User: The target is a bacterial four helix bundle protein.

Target sequence: MKTYDLEERLLEYSVRIIKIVEQLPNTRTGNHVAGQLLRSGTSPYPNHGEAQAAESPKDFIHKLRISLKELREAQRWLKLIQHVPLIKKPELLDDILQETEELIKIFVTSIKTAEKKQK

Starting nanobody, numbered sequentially: EVQLVESGGGVVQPGGSLRLSCAASGFDFDLYAMSWVRQAPGKGPEWVSSILLVGGRTYYADSVKGRFTISRDNSKNTLYLQMNSLRPEDTALYYCARENGGRPTDDWKSSQGTLVTVSS

Computed backbone of the complex, before any changes:
């Protein structure tokens, strides 16, 4: 089976986040959640690009931690959207929630590996 | 209910062409990258090609690069595989599947697929 590299997974994830955001209702609540999810769900992609150009191992780890924080936040917004619900078919978020959890695990492992190399 | 229905298979001679279709329903087609998976007799499943949800980026297994072209029409909820310069080793049952995290899901296990036979 083919595996995408992490950069391509984050790009695809970002596109899926944007498409989900566009399905949220044009209401005060929908617009607030849309803005939060859009920021948190799409930022790991450019942050990963910045981490690949990091000037030091500490800078690299810092940028990975920022992406991890954003993924955990996006996970919370997606769960909220699902449980209110803020979209017509909340079960459609199951797959993106699964990918969010997998990406979180990848970043946790990457940070642990990078921390070991500093020692 | 998620449904994926493959069609367009058949018997062709080496060097021939076929175009496969996969009709999707029961989910938001636009939210998923899609893939073709094939399974030759007596072998395990083999990823063939993937296309991202907006139709821009495509990926191919080395064995089919330059011969197969994946495409999608989101307005028709349909995935396509144009297969040119077919070889006997392309003989397989072909399935489509949604992707999650850059990997085909189990969707293909629930569909019938479409049989492609390449022989003289």
């Amino acid at each position: 089976m083919k595996t995408y590299d992490l950069e391509e997974r984050l790009l695809e994830y970002s596109v899926r986040i944007i498409k989900i955001v566009e399905q949220l209702p044009n209401t005060r609540t929908g617009n607030h959640v849309a803005g939060q999810l859009l920021r948190s769900g799409t930022s790991p992609y450019p942050n990963h690009g910045e981490a690949q150009a990091a000037e030091s191992p500490k800078d690299f780890i810092h940028k990975l931690r920022i992406s991890l924080k954003e993924l955990r936040e996006a996970q919370r917004w997606l769960k909220l959207i699902q449980h209110v619900p803020l979209i017509k078919k909340p079960e459609l978020l199951d797959d993106i929630l699964q990918e969010t959890e997998e990406l979180i695990k990848i970043f946790v492992t990457s940070i642990k590996t990078a921390e070991k190399k500093q020692k | 209910e998620v449904q994926l229905v493959e069609s367009g298979g058949g018997v062709v001679q080496p060097g021939g062409s076929l175009r496969l279709s996969c009709a999707a329903s029961g989910f938001d087609f636009d939210l998923y990258a899609m893939s073709w998976v094939r399974q030759a007799p007596g072998k395990g499943p083999e990823w063939v090609s993937s296309i991202l949800l907006v139709g821009g980026r495509t990926y191919y297994a080395d064995s089919v690069k330059g011969r197969f072209t994946i495409s999608r029409d989101n307005s028709k909820n349909t995935l396509y595989l144009q297969m040119n310069s077919l070889r006997p080793e392309d003989t397989a049952l072909y399935y489509c599947a949604r992707e999650n995290g850059g990997r085909p899901t189990d969707d293909w296990k629930s569909s019938q697929g479409t049989l492609v036979t390449v022989s003289s």

Reply: All structures and effects of swaps described here are inferred from predictions, not measured.

User: What do D30E in CDR1 and G101H in CDR3 do together?

Reply: The starting design, our initial reference, has no reliable placement on the target, so the contacts of its Asp30 and Gly101 are unknown. The pair is expected to hurt and is dropped. Placement stays uncertain, and neither swap can be singled out.

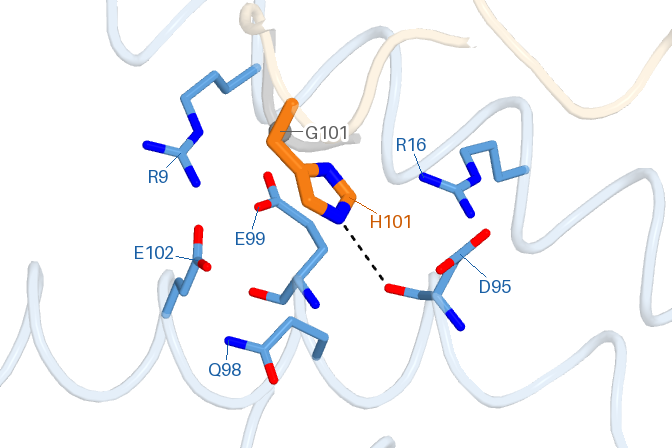
G101H, with the old residue gray and the new orange, is shown with target Arg9, Arg16 and Glu99 in blue. Throughout, dashed lines are the polar contacts of just the one model drawn; only those that persist from model to model count as bonds in the text.

User: And G101H alone?

Reply: Replacing the flexible glycine with a bulky ring underperforms the reference in silico. There are no trustworthy contacts to explain why.

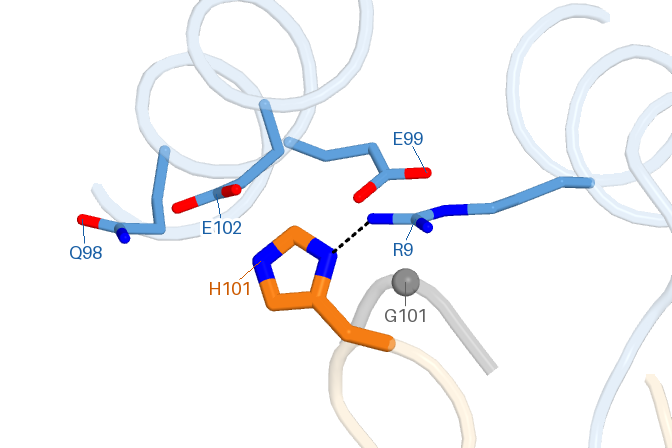
G101H is shown with target Arg9, Gln98, Glu99 and Glu102.

User: What about N100K, next door?

Reply: Binder Asp30 and Gly101 stay as they are, while Asn100 trades a short amide for a long, positive side chain. Computed binding goes down. Neither version docks convincingly, leaving the cause open.

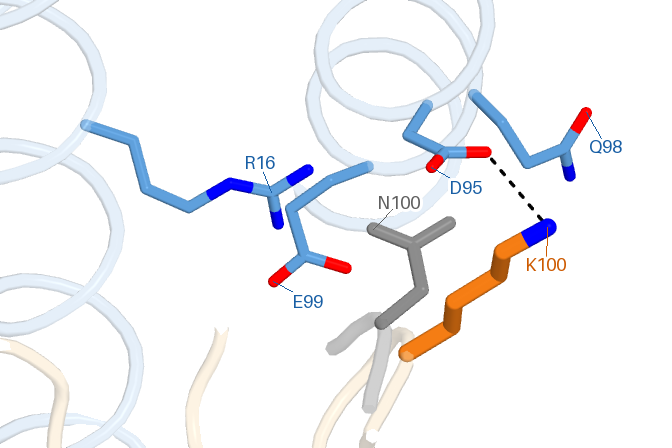
N100K is shown with target Arg16, Asp95, Gln98 and Glu99.

User: How does V54E in CDR2 fare?

Reply: It puts a negative charge in place of a hydrophobic valine whose partners are unknown. This is predicted to be harmful, again without a dependable structure to interpret.

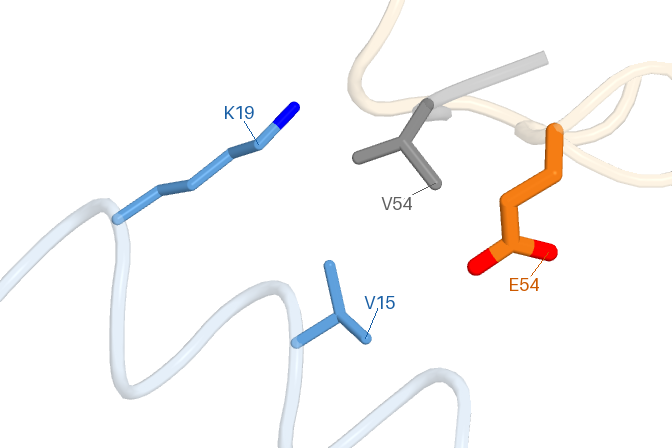
V54E is shown with target Val15 and Lys19.

User: And D28L in CDR1?

Reply: Binder Asp28, also without known partners, becomes hydrophobic. The swap is expected to help, and this design becomes the reference. The nanobody now has a credible placement, though its Leu28 only grazes target Gln23. So light a contact explains little; an effect on the loop's shape is possible.

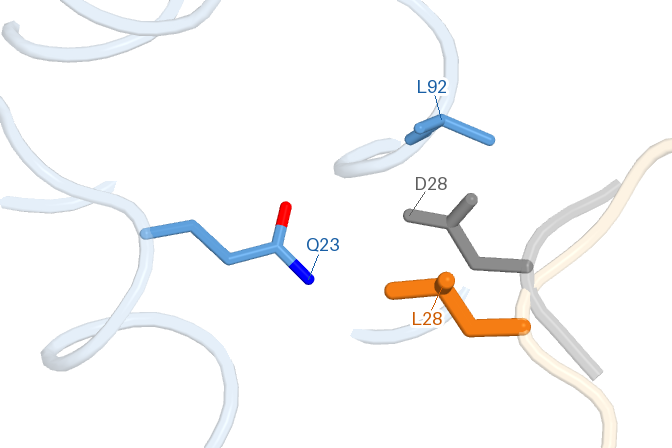
D28L is shown with target Gln23 and Leu92.

User: What does G101H do on this reference?

Reply: Binder Gly101 lightly brushes target Arg9, Arg16 and Glu99. With histidine, computed binding goes down sharply. The placement becomes unreliable, suggesting that the loop needs glycine's small size or backbone freedom.

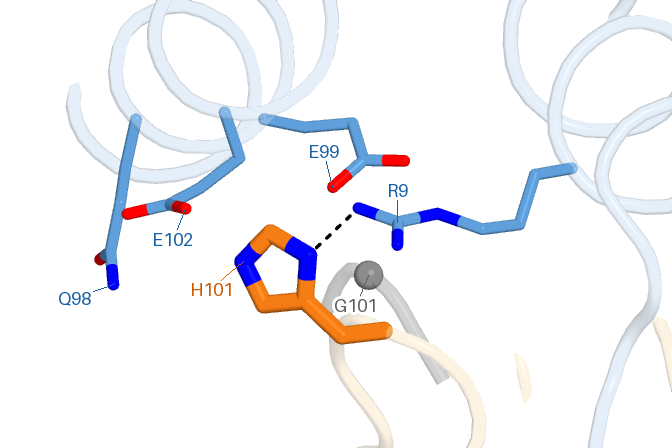
G101H is shown with target Arg9, Gln98, Glu99 and Glu102.

User: What about N100L?

Reply: Binder Asn100 hydrogen-bonds to target Arg16 and to the backbone of target Asp95, against which it also rests. Leucine is predicted to be very harmful. No clear docking remains, plausibly because leucine, though similar in size, cannot make the amide's hydrogen bonds.

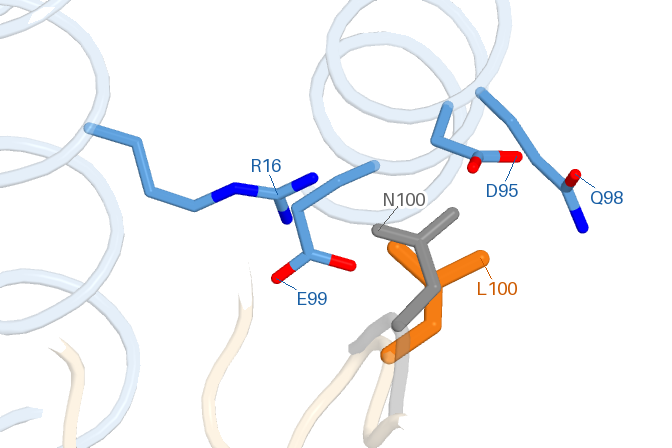
N100L is shown with target Arg16, Asp95, Gln98 and Glu99.

User: And G101F?

Reply: This puts a nonpolar ring where glycine skims target Arg9, Arg16 and Glu99. It underperforms badly in silico. The complex is no longer well defined, and as with histidine, crowding or lost flexibility is the likely cause.

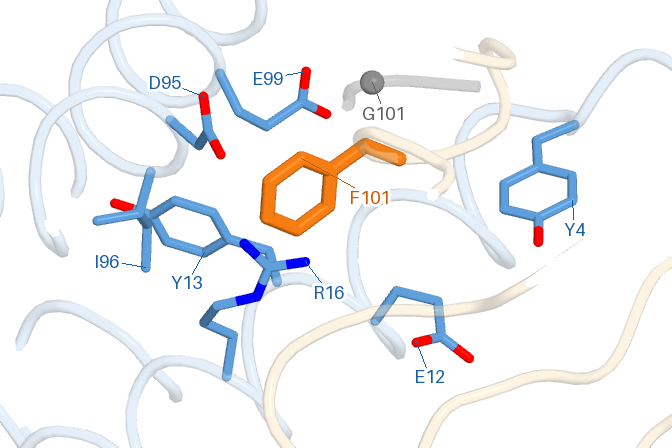
G101F is shown with target Tyr4, Glu12, Arg16 and Glu99.

User: How about N100H?

Reply: Histidine offers different polar groups in place of the amide that links target Arg16 and Asp95. It is expected to hurt greatly. The placement turns uncertain, so polarity alone seems insufficient; asparagine's geometry probably matters.

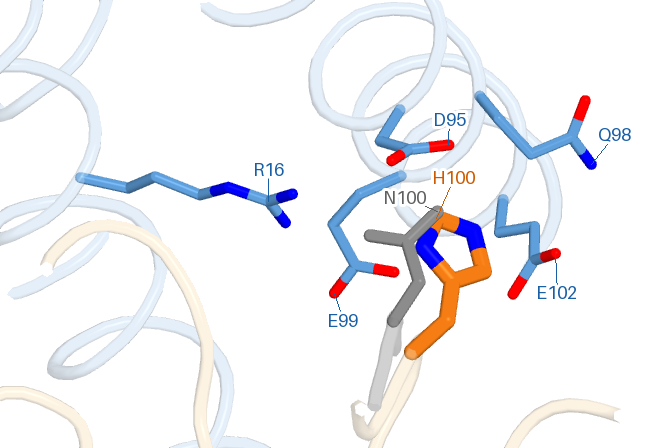
N100H is shown with target Arg16, Asp95, Gln98 and Glu99.

User: What happens with L28N?

Reply: Binder Leu28 has only its glancing contact with target Gln23. Computed binding goes down, so leucine stays. The asparagine variant lacks a reliable placement, which that one small contact hardly explains.

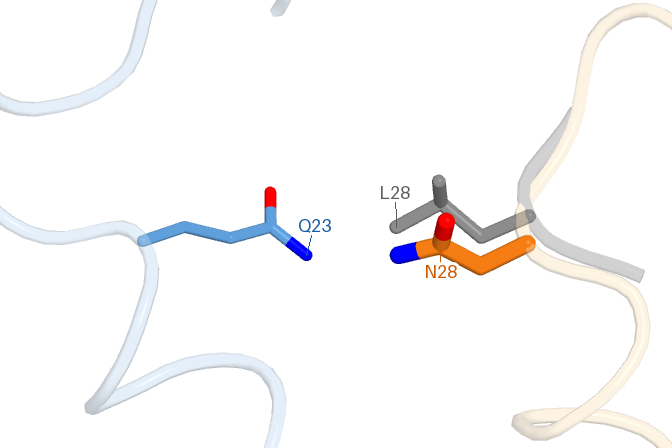
L28N is shown with target Gln23.

User: And P104W, further along CDR3?

Reply: Binder Pro104 has no consistent contact with the target. Tryptophan outperforms it in silico and joins Leu28 in the reference. Trp104 lies against target Met1, and binder Leu31 gains packing with target Ile20, while binder Ser50, Glu99 and Gly102 lose their respective packing, salt bridge and backbone hydrogen bond with target Lys2. The new hydrophobic contacts apparently outweigh those losses.

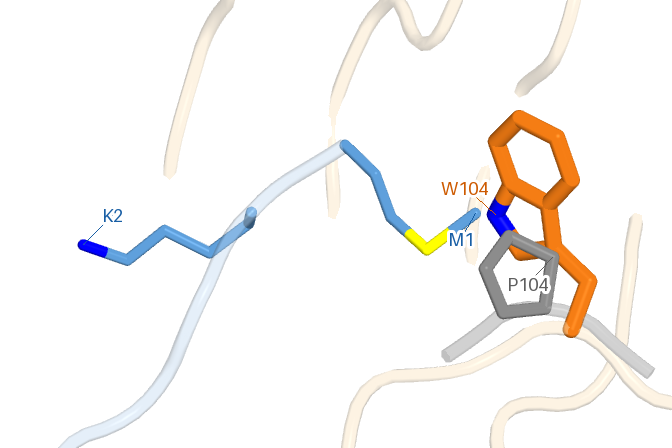
P104W is shown with target Met1 and Lys2.

User: What do D30E and G101H do with Trp104 present?

Reply: Binder Asp30 sits against target Lys19 and forms a salt bridge with it, while Gly101 still brushes target Arg9, Arg16 and Glu99. The pair is predicted to be very harmful. No dependable docking survives. Glutamate keeps the charge and histidine has a poor history here, making G101H the likelier cause, but this trial does not separate them.

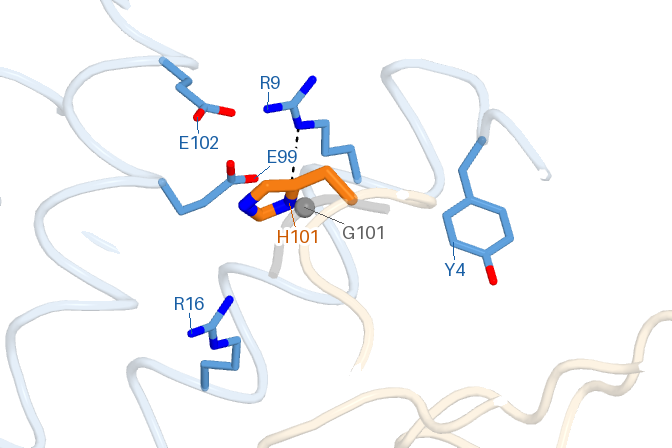
G101H is shown with target Tyr4, Arg9, Arg16 and Glu99.

User: What about S50N, at the edge of CDR2, with N100F?

Reply: Binder Ser50 just reaches target Tyr4, and Asn100 bonds to target Arg16 and Asp95. Computed binding goes down steeply. Asn50 hydrogen-bonds to target Tyr4, and Phe100 presses against target Arg16, Asp95, Ile96 and Glu99. Binder Arg103 gains a salt bridge to target Glu102, but binder Arg98 loses its bridge to Asp95 and binder Tyr59 its packing with Tyr4. Covering charged residues with a ring may poorly replace hydrogen bonds, though either swap could contribute.

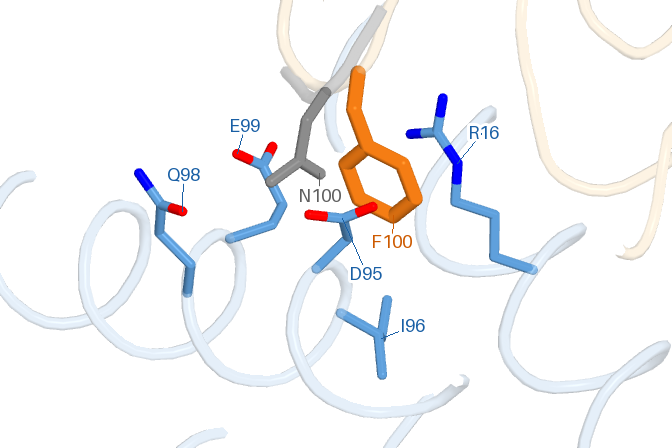
N100F is shown with target Arg16, Asp95, Ile96 and Glu99.

User: And D30T with N100Y?

Reply: These replace the carboxylate paired with target Lys19 and the amide bonded to target Arg16 and Asp95. Together they are expected to hurt severely. The nanobody has no clear placement, possibly because both sets of polar contacts are disrupted.

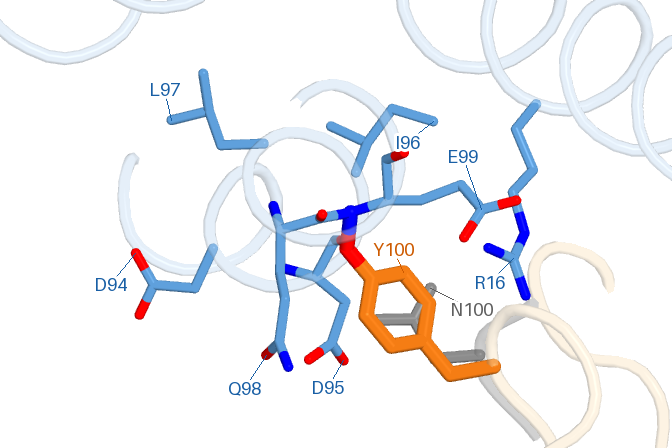
N100Y is shown with target Arg16, Asp95, Ile96 and Gln98.

User: How does G101H alone fare on this reference?

Reply: Binder Gly101 again starts out just touching target Arg9, Arg16 and Glu99. Histidine underperforms by a wide margin in silico. Reliable docking is lost even without D30E, consistent with a need for glycine here.

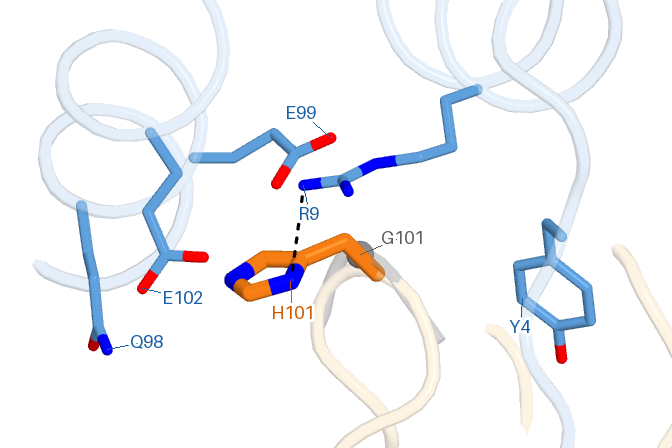
G101H is shown with target Tyr4, Arg9, Glu99 and Glu102.

User: What about L28N with G102Q in CDR3?

Reply: In this reference, binder Leu28 rests on target Gln23 and Leu92, and Gly102 skims target Met1, Lys2 and Tyr4. The pair is predicted to be helpful, and both swaps are kept. Asn28 only grazes Gln23, but Gln102 hydrogen-bonds to the backbone of target Lys2 and Tyr4 and lies against Thr3. Binder Glu99 gains packing with target Met1, and binder Arg103 a salt bridge to target Glu102. Glutamine's amide suits exposed loop backbone and may explain the gain, though no trial isolates it.

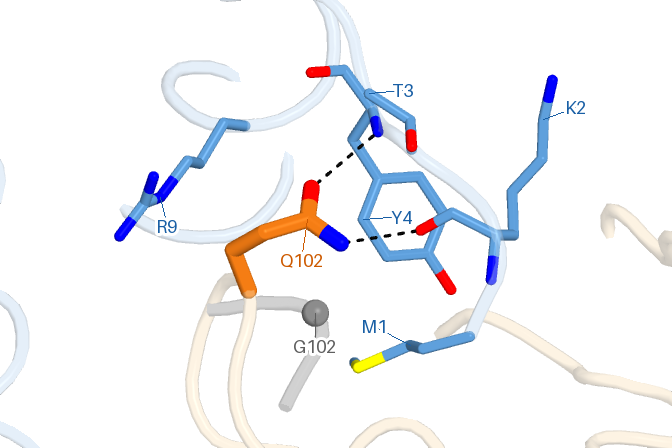
G102Q is shown with target Met1, Lys2, Thr3 and Tyr4.

User: Which design comes out best overall?

Reply: The one carrying D28N, G102Q and P104W relative to the start: EVQLVESGGGVVQPGGSLRLSCAASGFNFDLYAMSWVRQAPGKGPEWVSSILLVGGRTYYADSVKGRFTISRDNSKNTLYLQMNSLRPEDTALYYCARENGQRWTDDWKSSQGTLVTVSS

It far outperforms the starting design in silico, with moderate confidence in its predicted interface.

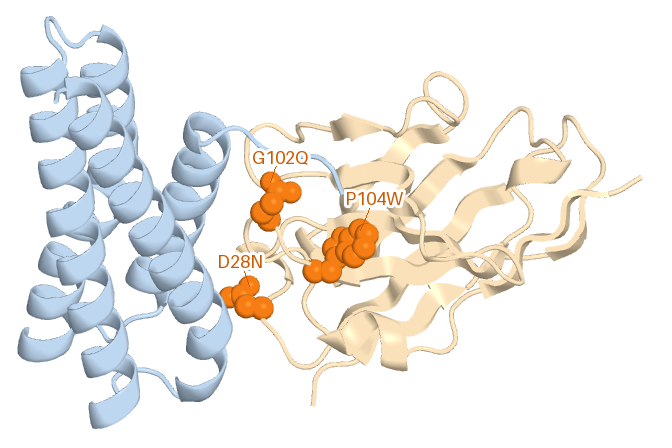
The final complex is shown with the target pale blue, the binder pale orange and the changed side chains as orange spheres.

User: What does this target want from a binder?

Reply: The predictions favor a CDR3 that holds both the target's helices and its N-terminal loop. That means a short amide at binder position 100, bonding to target Arg16, Asp95 and Gln98, followed by glycine at 101. They also favor a large hydrophobic side chain at 104 against target Met1, and probably a long amide at 102 to reach the loop's backbone.

In the modelled complex, binder Arg57, Arg98 and Arg103 pair with target Glu8, Asp95 and Glu102, respectively, while binder Tyr32 and Tyr59 hydrogen-bond to Asp95 and Glu8. The binder's hydrophobic Leu31, Leu52, Leu53 and Val54 cover the target helix from Glu8 to Ile20, and its Trp47 meets target Met1 and Lys2. Most of these positions are untested by swaps.

The predictions disfavor rings at binder position 101, replacing Asn100 and, on the starting design, glutamate at 54. Position 28 is less settled: leucine is preferred in single swaps, yet asparagine is tolerated alongside Gln102 and Trp104.